Interviewer: How does a small helical binder grip a site made largely of loops, where nonpolar patches lie among charged groups and exposed backbone? That is the problem posed by this thaumatin-like protein from Basidiomycota.

The target sequence is: MKQAFVFIAQLFLASSIAARTFTIKNNCPFTIWPAHFTNPDSPARLTSQPAGWEAQQSSQKSFQVPDGWAGRFWGRRNCDFSKPGPTSCATGGCNGGLVCDSNTGSGVPPATLAEFKLNGDGGKDYYDVSNVDGSNLPVLISNNKGCPSPSCGKDLNPGCPDDRLKVRDGNGVTIGCLSACQANLDGNHGDSANCCTGSHNTPATCPKDGVQYYNFFKGNCPDAYAYAYDESSQSALWTCNQPADYTVTFCP

The starting minibinder is: MLNNRAERRKKILEKLKERIEEYFDESKKEGISVEETEEDAIENFGYYFGLKFEVEDIIKKIAEERK

Co-folded model of the target and the binder:
Amino acid sequence: MKQAFVFIAQLFLASSIAARTFTIKNNCPFTIWPAHFTNPDSPARLTSQPAGWEAQQSSQKSFQVPDGWAGRFWGRRNCDFSKPGPTSCATGGCNGGLVCDSNTGSGVPPATLAEFKLNGDGGKDYYDVSNVDGSNLPVLISNNKGCPSPSCGKDLNPGCPDDRLKVRDGNGVTIGCLSACQANLDGNHGDSANCCTGSHNTPATCPKDGVQYYNFFKGNCPDAYAYAYDESSQSALWTCNQPADYTVTFCP
Amino acid sequence: MLNNRAERRKKILEKLKERIEEYFDESKKEGISVEETEEDAIENFGYYFGLKFEVEDIIKKIAEERK
């Protein structure tokens, strides 16, 4: 009887939109608190895994992500959830504390993002590693289909080029490096070449040459977004033409 | 085109605007002032990756329209 119910459940799953297996690996030599957030326009929500958890060094966790899901993963650093909220972590904190709120818990920069749109245009998966909001941890996205495996595998914190971008822990160690946009370096976020806002709100009006520190982020991480329109470099946005399983590795 | 980061950011902002409008509508039903709703909305929506300033601007514009 139990085997018959398992077979019925398997047939039911085969008749629905296929889920993917995502694995989040902490290869850092310290604890991190991975998190995720589903984009508001995503046709599916990610509920198979809490939107934040504690991941000890060398740990991993696998879970099912629904087909069509659009969202992001990131890692949080130096968290203390005795005061839950966006300031509970030195980098990457979110509304909700340990478990990021499903509506408002998208996270506080800087954080290196692993972003996904599964089963997007043309039936392809779209994914990227992003430094648009800055960097706090090295990140790799890999897959089981031989598709591109983009990374920002270099720790950008030691070489963070400007004190205004640096986020430090309680010992003065740099543990995050904001983008020029998120640091508001031009002082005008509503009309900013760094943020691609206002009069700069198209690819044509927001070229990479107007983005402060573009070469730092892109030179260190040529496979990652360095600013909002960096798909124009043809080296930031990646696709897989087959439904794939993905692994997001912190500190690969 | 629709799956590039710029198009995803645009779609996210459109959806967030709808959620923020709903938030102001519900706050009005509860008798909360537009000014207090604006402050609460910045706290509830203002920590959105890569869109912090755009979301704050949307909230401010909605609040101004509802005065």

Designer: It has to cover nonpolar surface without stranding polar groups away from water. All the structures and binding effects here come from modelling, and none has been tested experimentally. Each variant is compared with the baseline, the best design so far.

Interviewer: Does F53L make this a better binder?

Designer: No, it is predicted to be worse. In the binder's third helix, F53 rests against target C181, N184, H189 and C195. Leucine may be too small to cover that patch, though the variant cannot be placed reliably.

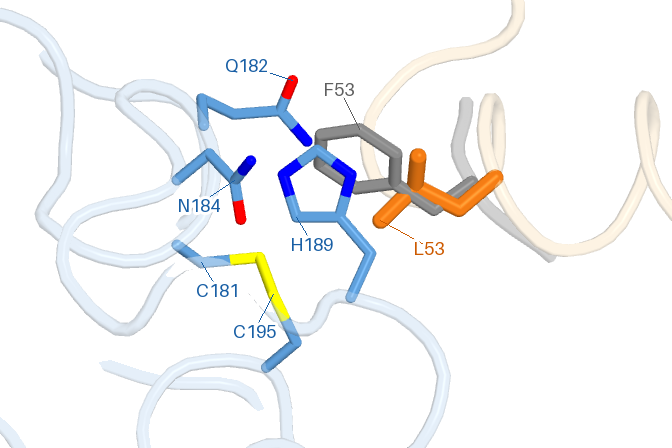
Binder replacement F53L, with the old side chain gray, the new one orange, and target C181, Q182, N184, H189 and C195 blue. In every panel, a dashed line is a polar contact in that particular model; a bond that most other predictions lack is treated as absent in the text.

Interviewer: Does the variant with L2S and F53S bind more tightly than the baseline?

Designer: No, far less tightly, by prediction. Binder L2 only grazes target D121, so losing the F53 ring is the likelier cause, but the replacements come together and the new pose is uncertain.

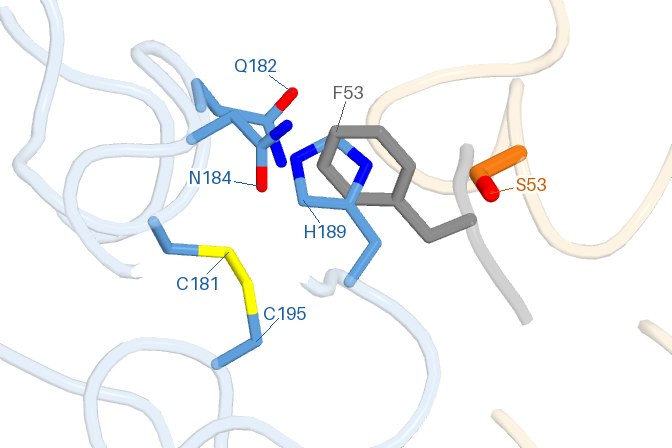
F53S beside target C181, N184, H189 and C195.

Interviewer: Do Y47N and G50E weaken or strengthen the association?

Designer: They strengthen it in the model, and both enter the baseline. In this binder loop, N47 keeps tyrosine's contact with target V108 but gives up P86 and backbone hydrogen bonds to S106 and G107. E50 retains glycine's backbone bond to target D133 and adds contact with V132, despite approaching the negative E115. Neither replacement can take the credit alone.

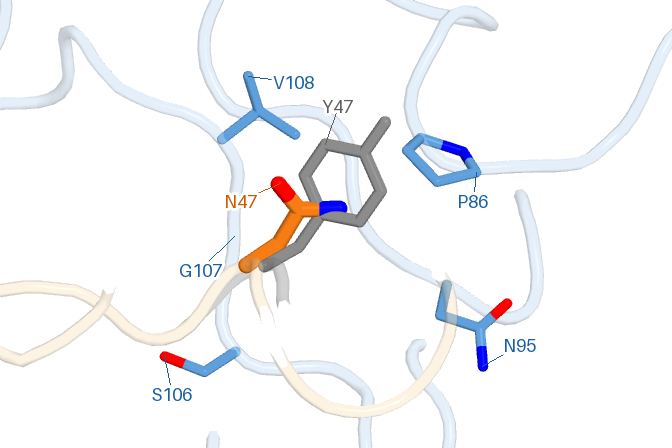
Y47N beside target P86, S106, G107 and V108.

Interviewer: Do F49W and F53T improve the binder?

Designer: No, the prediction is far worse. Binder F49 nestles among target W74, S106, G107, V108, P109, A111 and L113. Tryptophan may crowd that pocket while threonine removes the ring at 53, but without a dependable pose this is conjecture.

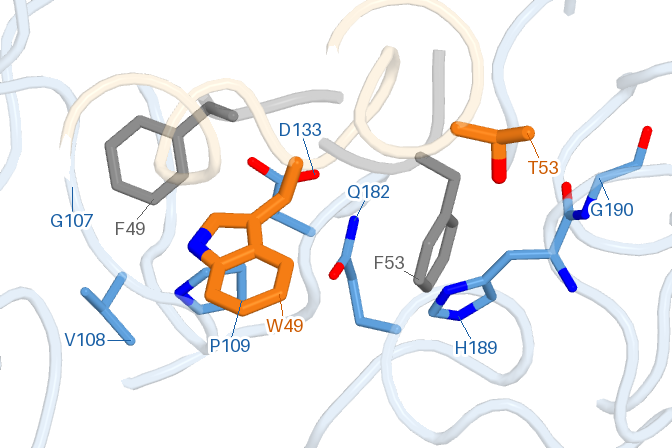
F49W and F53T near target V108, P109, Q182 and H189.

Interviewer: Is binding tighter with R19P and E56D?

Designer: No, it is expected to be much looser. Binder R19 touches target P40, and E56 skims target H189. Neither new residue holds a steady contact, and binder Y48 also loses P40. Proline may disrupt the first helix, although its effect is not isolated.

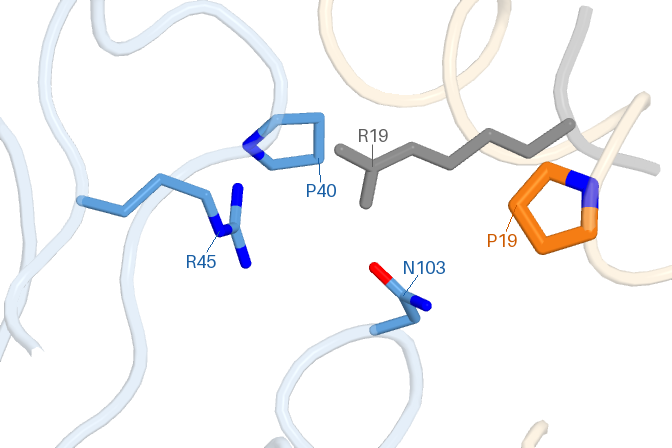
R19P beside target P40, R45 and N103.

Interviewer: Does F49S weaken or strengthen the association?

Designer: It greatly weakens the predicted association. Serine hydrogen-bonds to target R72 and D133, but the ring's extensive packing disappears. Polar bonds apparently cannot make up for leaving this pocket unfilled.

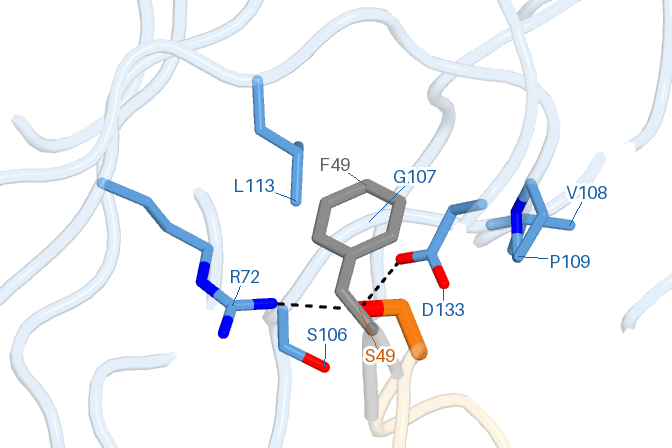
F49S among target R72, V108, P109, L113 and D133.

Interviewer: Does R5K make a better binder?

Designer: Yes, by prediction, and it joins the baseline. In the first helix, R5 forms a salt bridge with target E115. Lysine keeps that and the contact with target Y225, trading A228 and E231 for a salt bridge to D128 and a hydrogen bond to S130. Its compact charged tip may fit this acidic cluster better.

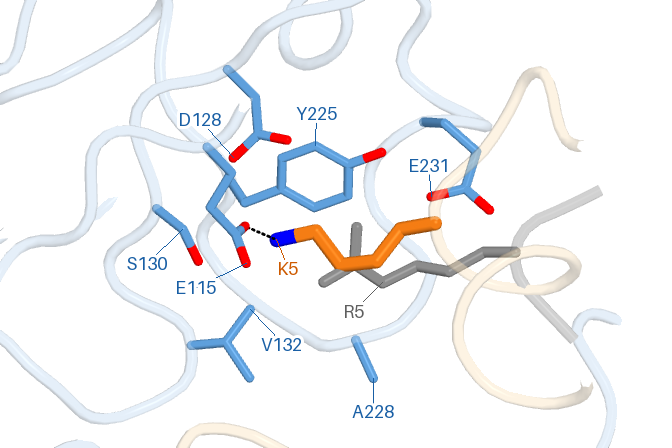
R5K among target E115, D128, S130 and Y225.

Interviewer: Does the variant with R8H and F49Y hold on more tightly?

Designer: No, far less tightly in the model. Binder H8 meets target N39 in place of arginine's salt bridge to D128, and binder K5 loses D128 too. Y49 no longer reaches target W74, A111 or L113. Its hydroxyl may suit the pocket poorly, but the lost charge could also matter.

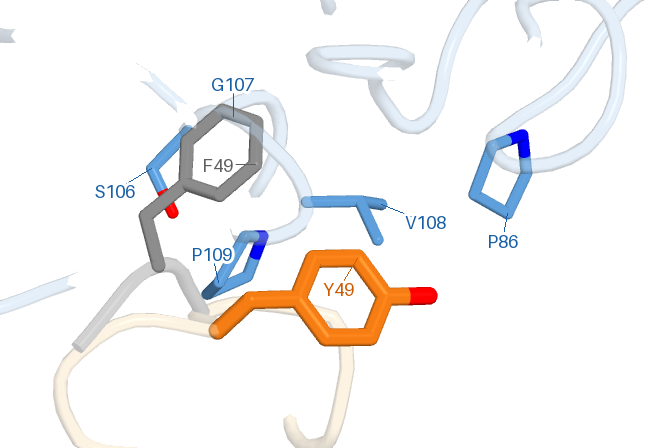
F49Y near target G107, V108 and P109, with the old binder laid onto the new pose.

Interviewer: Do N3D and K5Y weaken or strengthen binding?

Designer: They weaken the computed binding. Binder D3 gains contact with target K117 and G120. Y5 still touches target Y225 but lacks lysine's bonds to E115, D128 and S130, a loss that plausibly outweighs the gain.

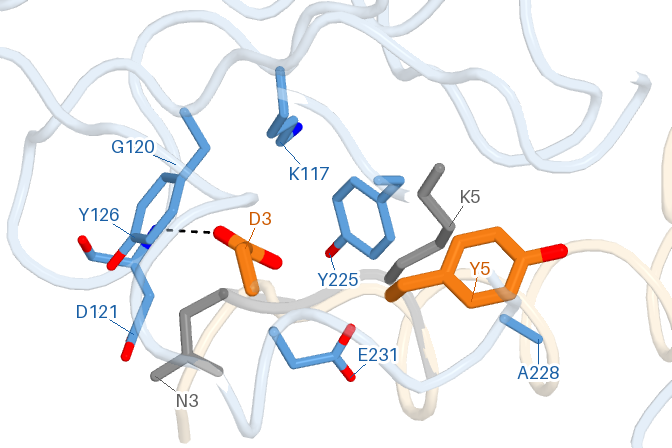
K5Y and N3D near target K117, G120, D121 and Y225.

Interviewer: Is the binder better with Y48F and F49S?

Designer: No, it is predicted to be far worse. F48 keeps target F37 and S106 but loses P40, while S49 bonds to target D133 and leaves the pocket unfilled. F49S is already very damaging alone, so this says little about Y48F.

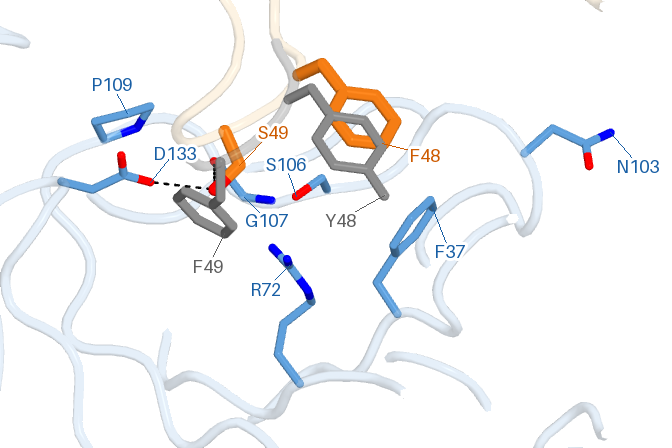
F49S and Y48F near target F37, S106, P109 and D133.

Interviewer: Do N3E and N44L give tighter binding than the baseline?

Designer: Yes, tighter in the prediction, and both are carried forward. Near the binder's amino terminus, E3 keeps asparagine's contacts with target D121 and Y126, reaches K117 and G120, and hydrogen-bonds to the D121 backbone. Its length and charge may suit the nearby lysine. In the second helix, L44 preserves a backbone bond to target N95. The visible gains are mainly at position 3, but either replacement could contribute.

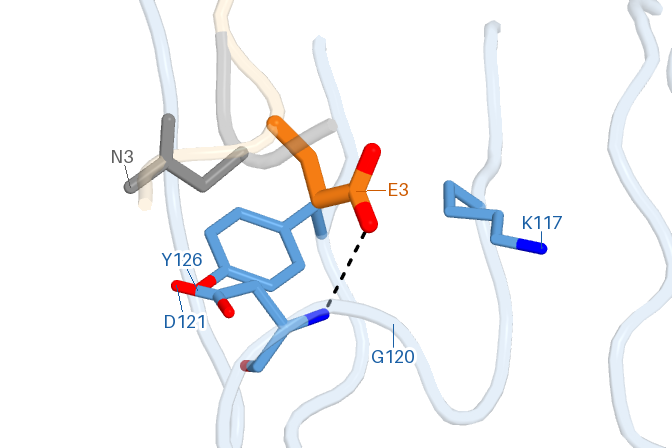
N3E beside target K117, G120, D121 and Y126.

Interviewer: Does E50Q weaken or strengthen the association?

Designer: It weakens the modelled association. In this baseline, binder E50 forms a salt bridge with target R72. Glutamine hydrogen-bonds to target R72, E115 and S130, while binder E3 loses much of its packing. The salt bridge seems worth more than relief from repulsion by E115.

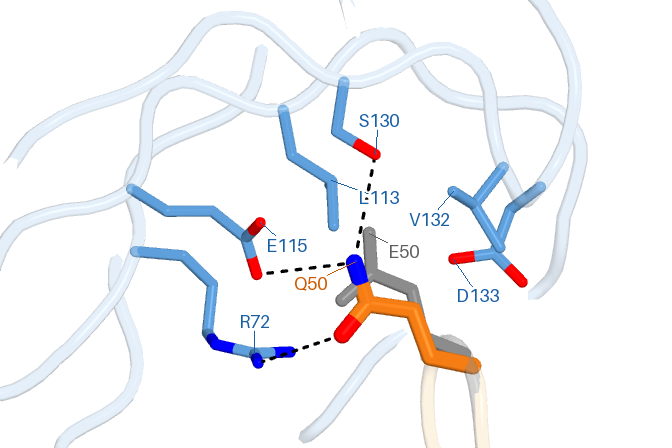
E50Q among target R72, E115, S130 and D133.

Interviewer: Does I12R improve the binder?

Designer: No, it is computed to be far worse. Both side chains lie against target N39 and P40 from the first helix, but arginine brings positive charge near target R72. Repulsion is a likely cause, and binder E3 also sheds contacts.

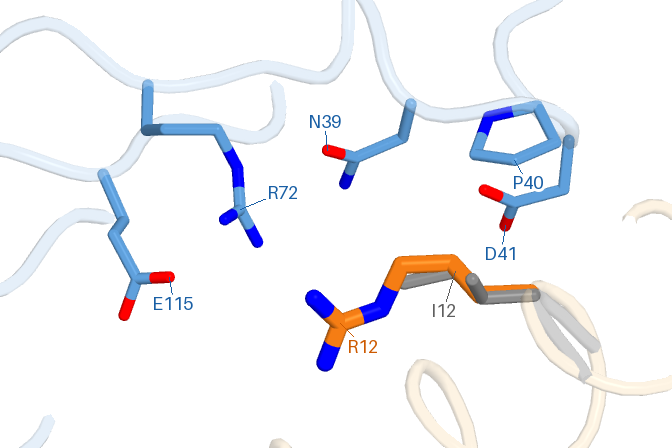
I12R beside target N39, P40 and R72.

Interviewer: Does the variant with E3N and F49P bind more tightly?

Designer: No, predicted binding is far looser. N3 gives up target K117 and G120, and P49 touches only S106 of the target pocket. Binder E50 also loses its salt bridge. Proline probably fills the pocket poorly and may distort the loop, though the reversion could share the blame.

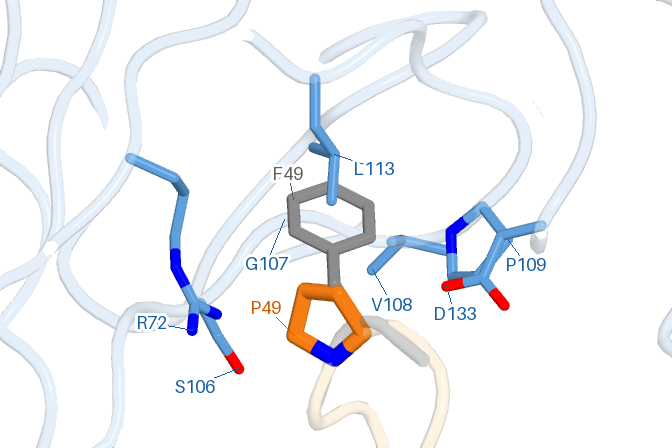
F49P among target R72, S106, P109 and L113.

Interviewer: Do N47S and E50A weaken or strengthen the association?

Designer: They weaken it sharply in the model. S47 exchanges contact with target V108 for a backbone bond to S106. A50 keeps its backbone bond to target D133 but loses R72, L113, S130 and V132. That fits the result for E50Q, without clearing N47S.

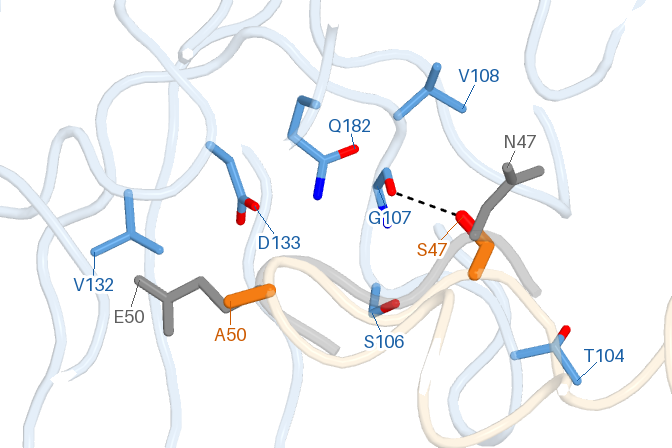
E50A and N47S near target S106, V108, V132 and D133.

Interviewer: Do L2A and N4R make a better binder?

Designer: No, the prediction is about the same, so the baseline stays. A2 settles against target D121, which leucine only brushes, and R4 adds target L237 to the existing E231 contact. Extra contact at this end does not necessarily help.

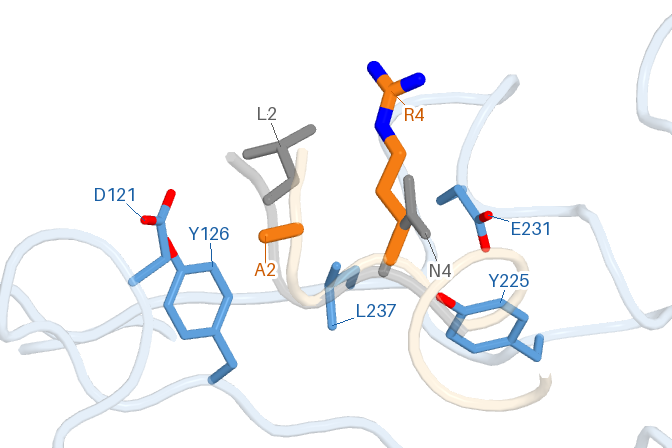
N4R and L2A near target D121, E231 and L237.

Interviewer: Is binding tighter with N4S and F49L?

Designer: No, it is expected to be about as tight, and neither is kept. S4 adds a hydrogen bond to target E231. L49 reaches the same pocket residues as phenylalanine, although binder E50 loses its salt bridge. The pocket may accept a nonpolar side chain without a ring, unless N4S masks a cost.

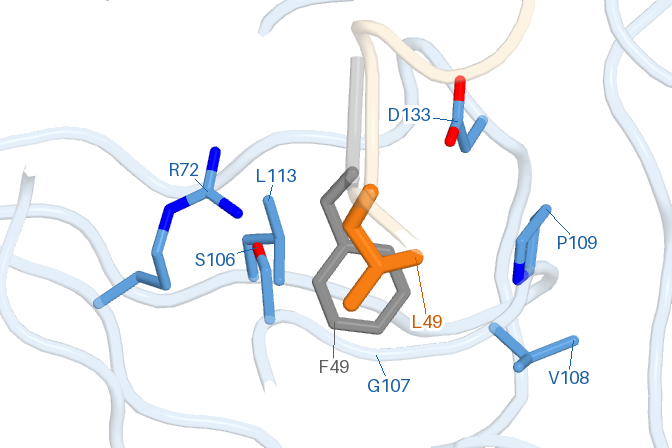
F49L among target R72, V108, P109 and L113.

Interviewer: Which design comes out best overall?

Designer: The one carrying N3E, R5K, N44L, Y47N and G50E. It is predicted to bind far better than the start, with a confidently modelled interface.

Its sequence is: MLENKAERRKKILEKLKERIEEYFDESKKEGISVEETEEDAIELFGNYFELKFEVEDIIKKIAEERK

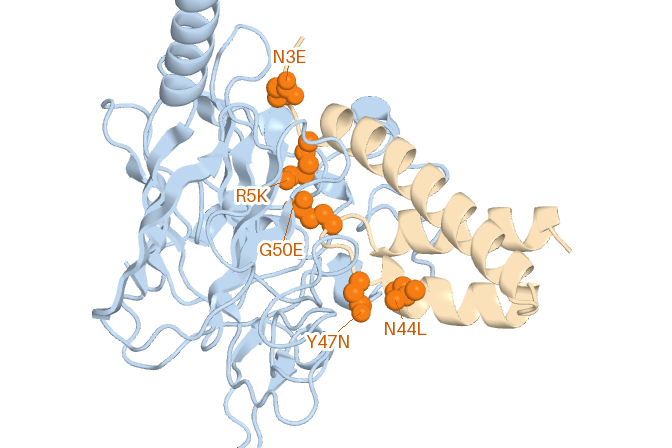
The whole final complex, with the target pale blue, the binder pale orange, and side chains that differ from the start as orange spheres.

Interviewer: What does this target want from a binder?

Designer: The predictions favor nonpolar anchors supported by matched charges. Binder position 49 should fill the pocket around target W74, P109 and L113, with phenylalanine or perhaps leucine. Position 53 prefers phenylalanine against target C181, H189 and C195.

Around those anchors, they favor lysine at 5 for target E115 and D128, glutamate at 50 for target R72, and isoleucine over arginine at 12, beside target P40. Glutamate at 3 also looks useful, though its gain comes paired with N44L.

They argue against serine at 49, a smaller residue at 53, removing the charge at 5 or 50, and placing positive charge near target R72. Tryptophan, tyrosine or proline at 49 and proline in the first helix also look risky, although each appears only alongside another replacement.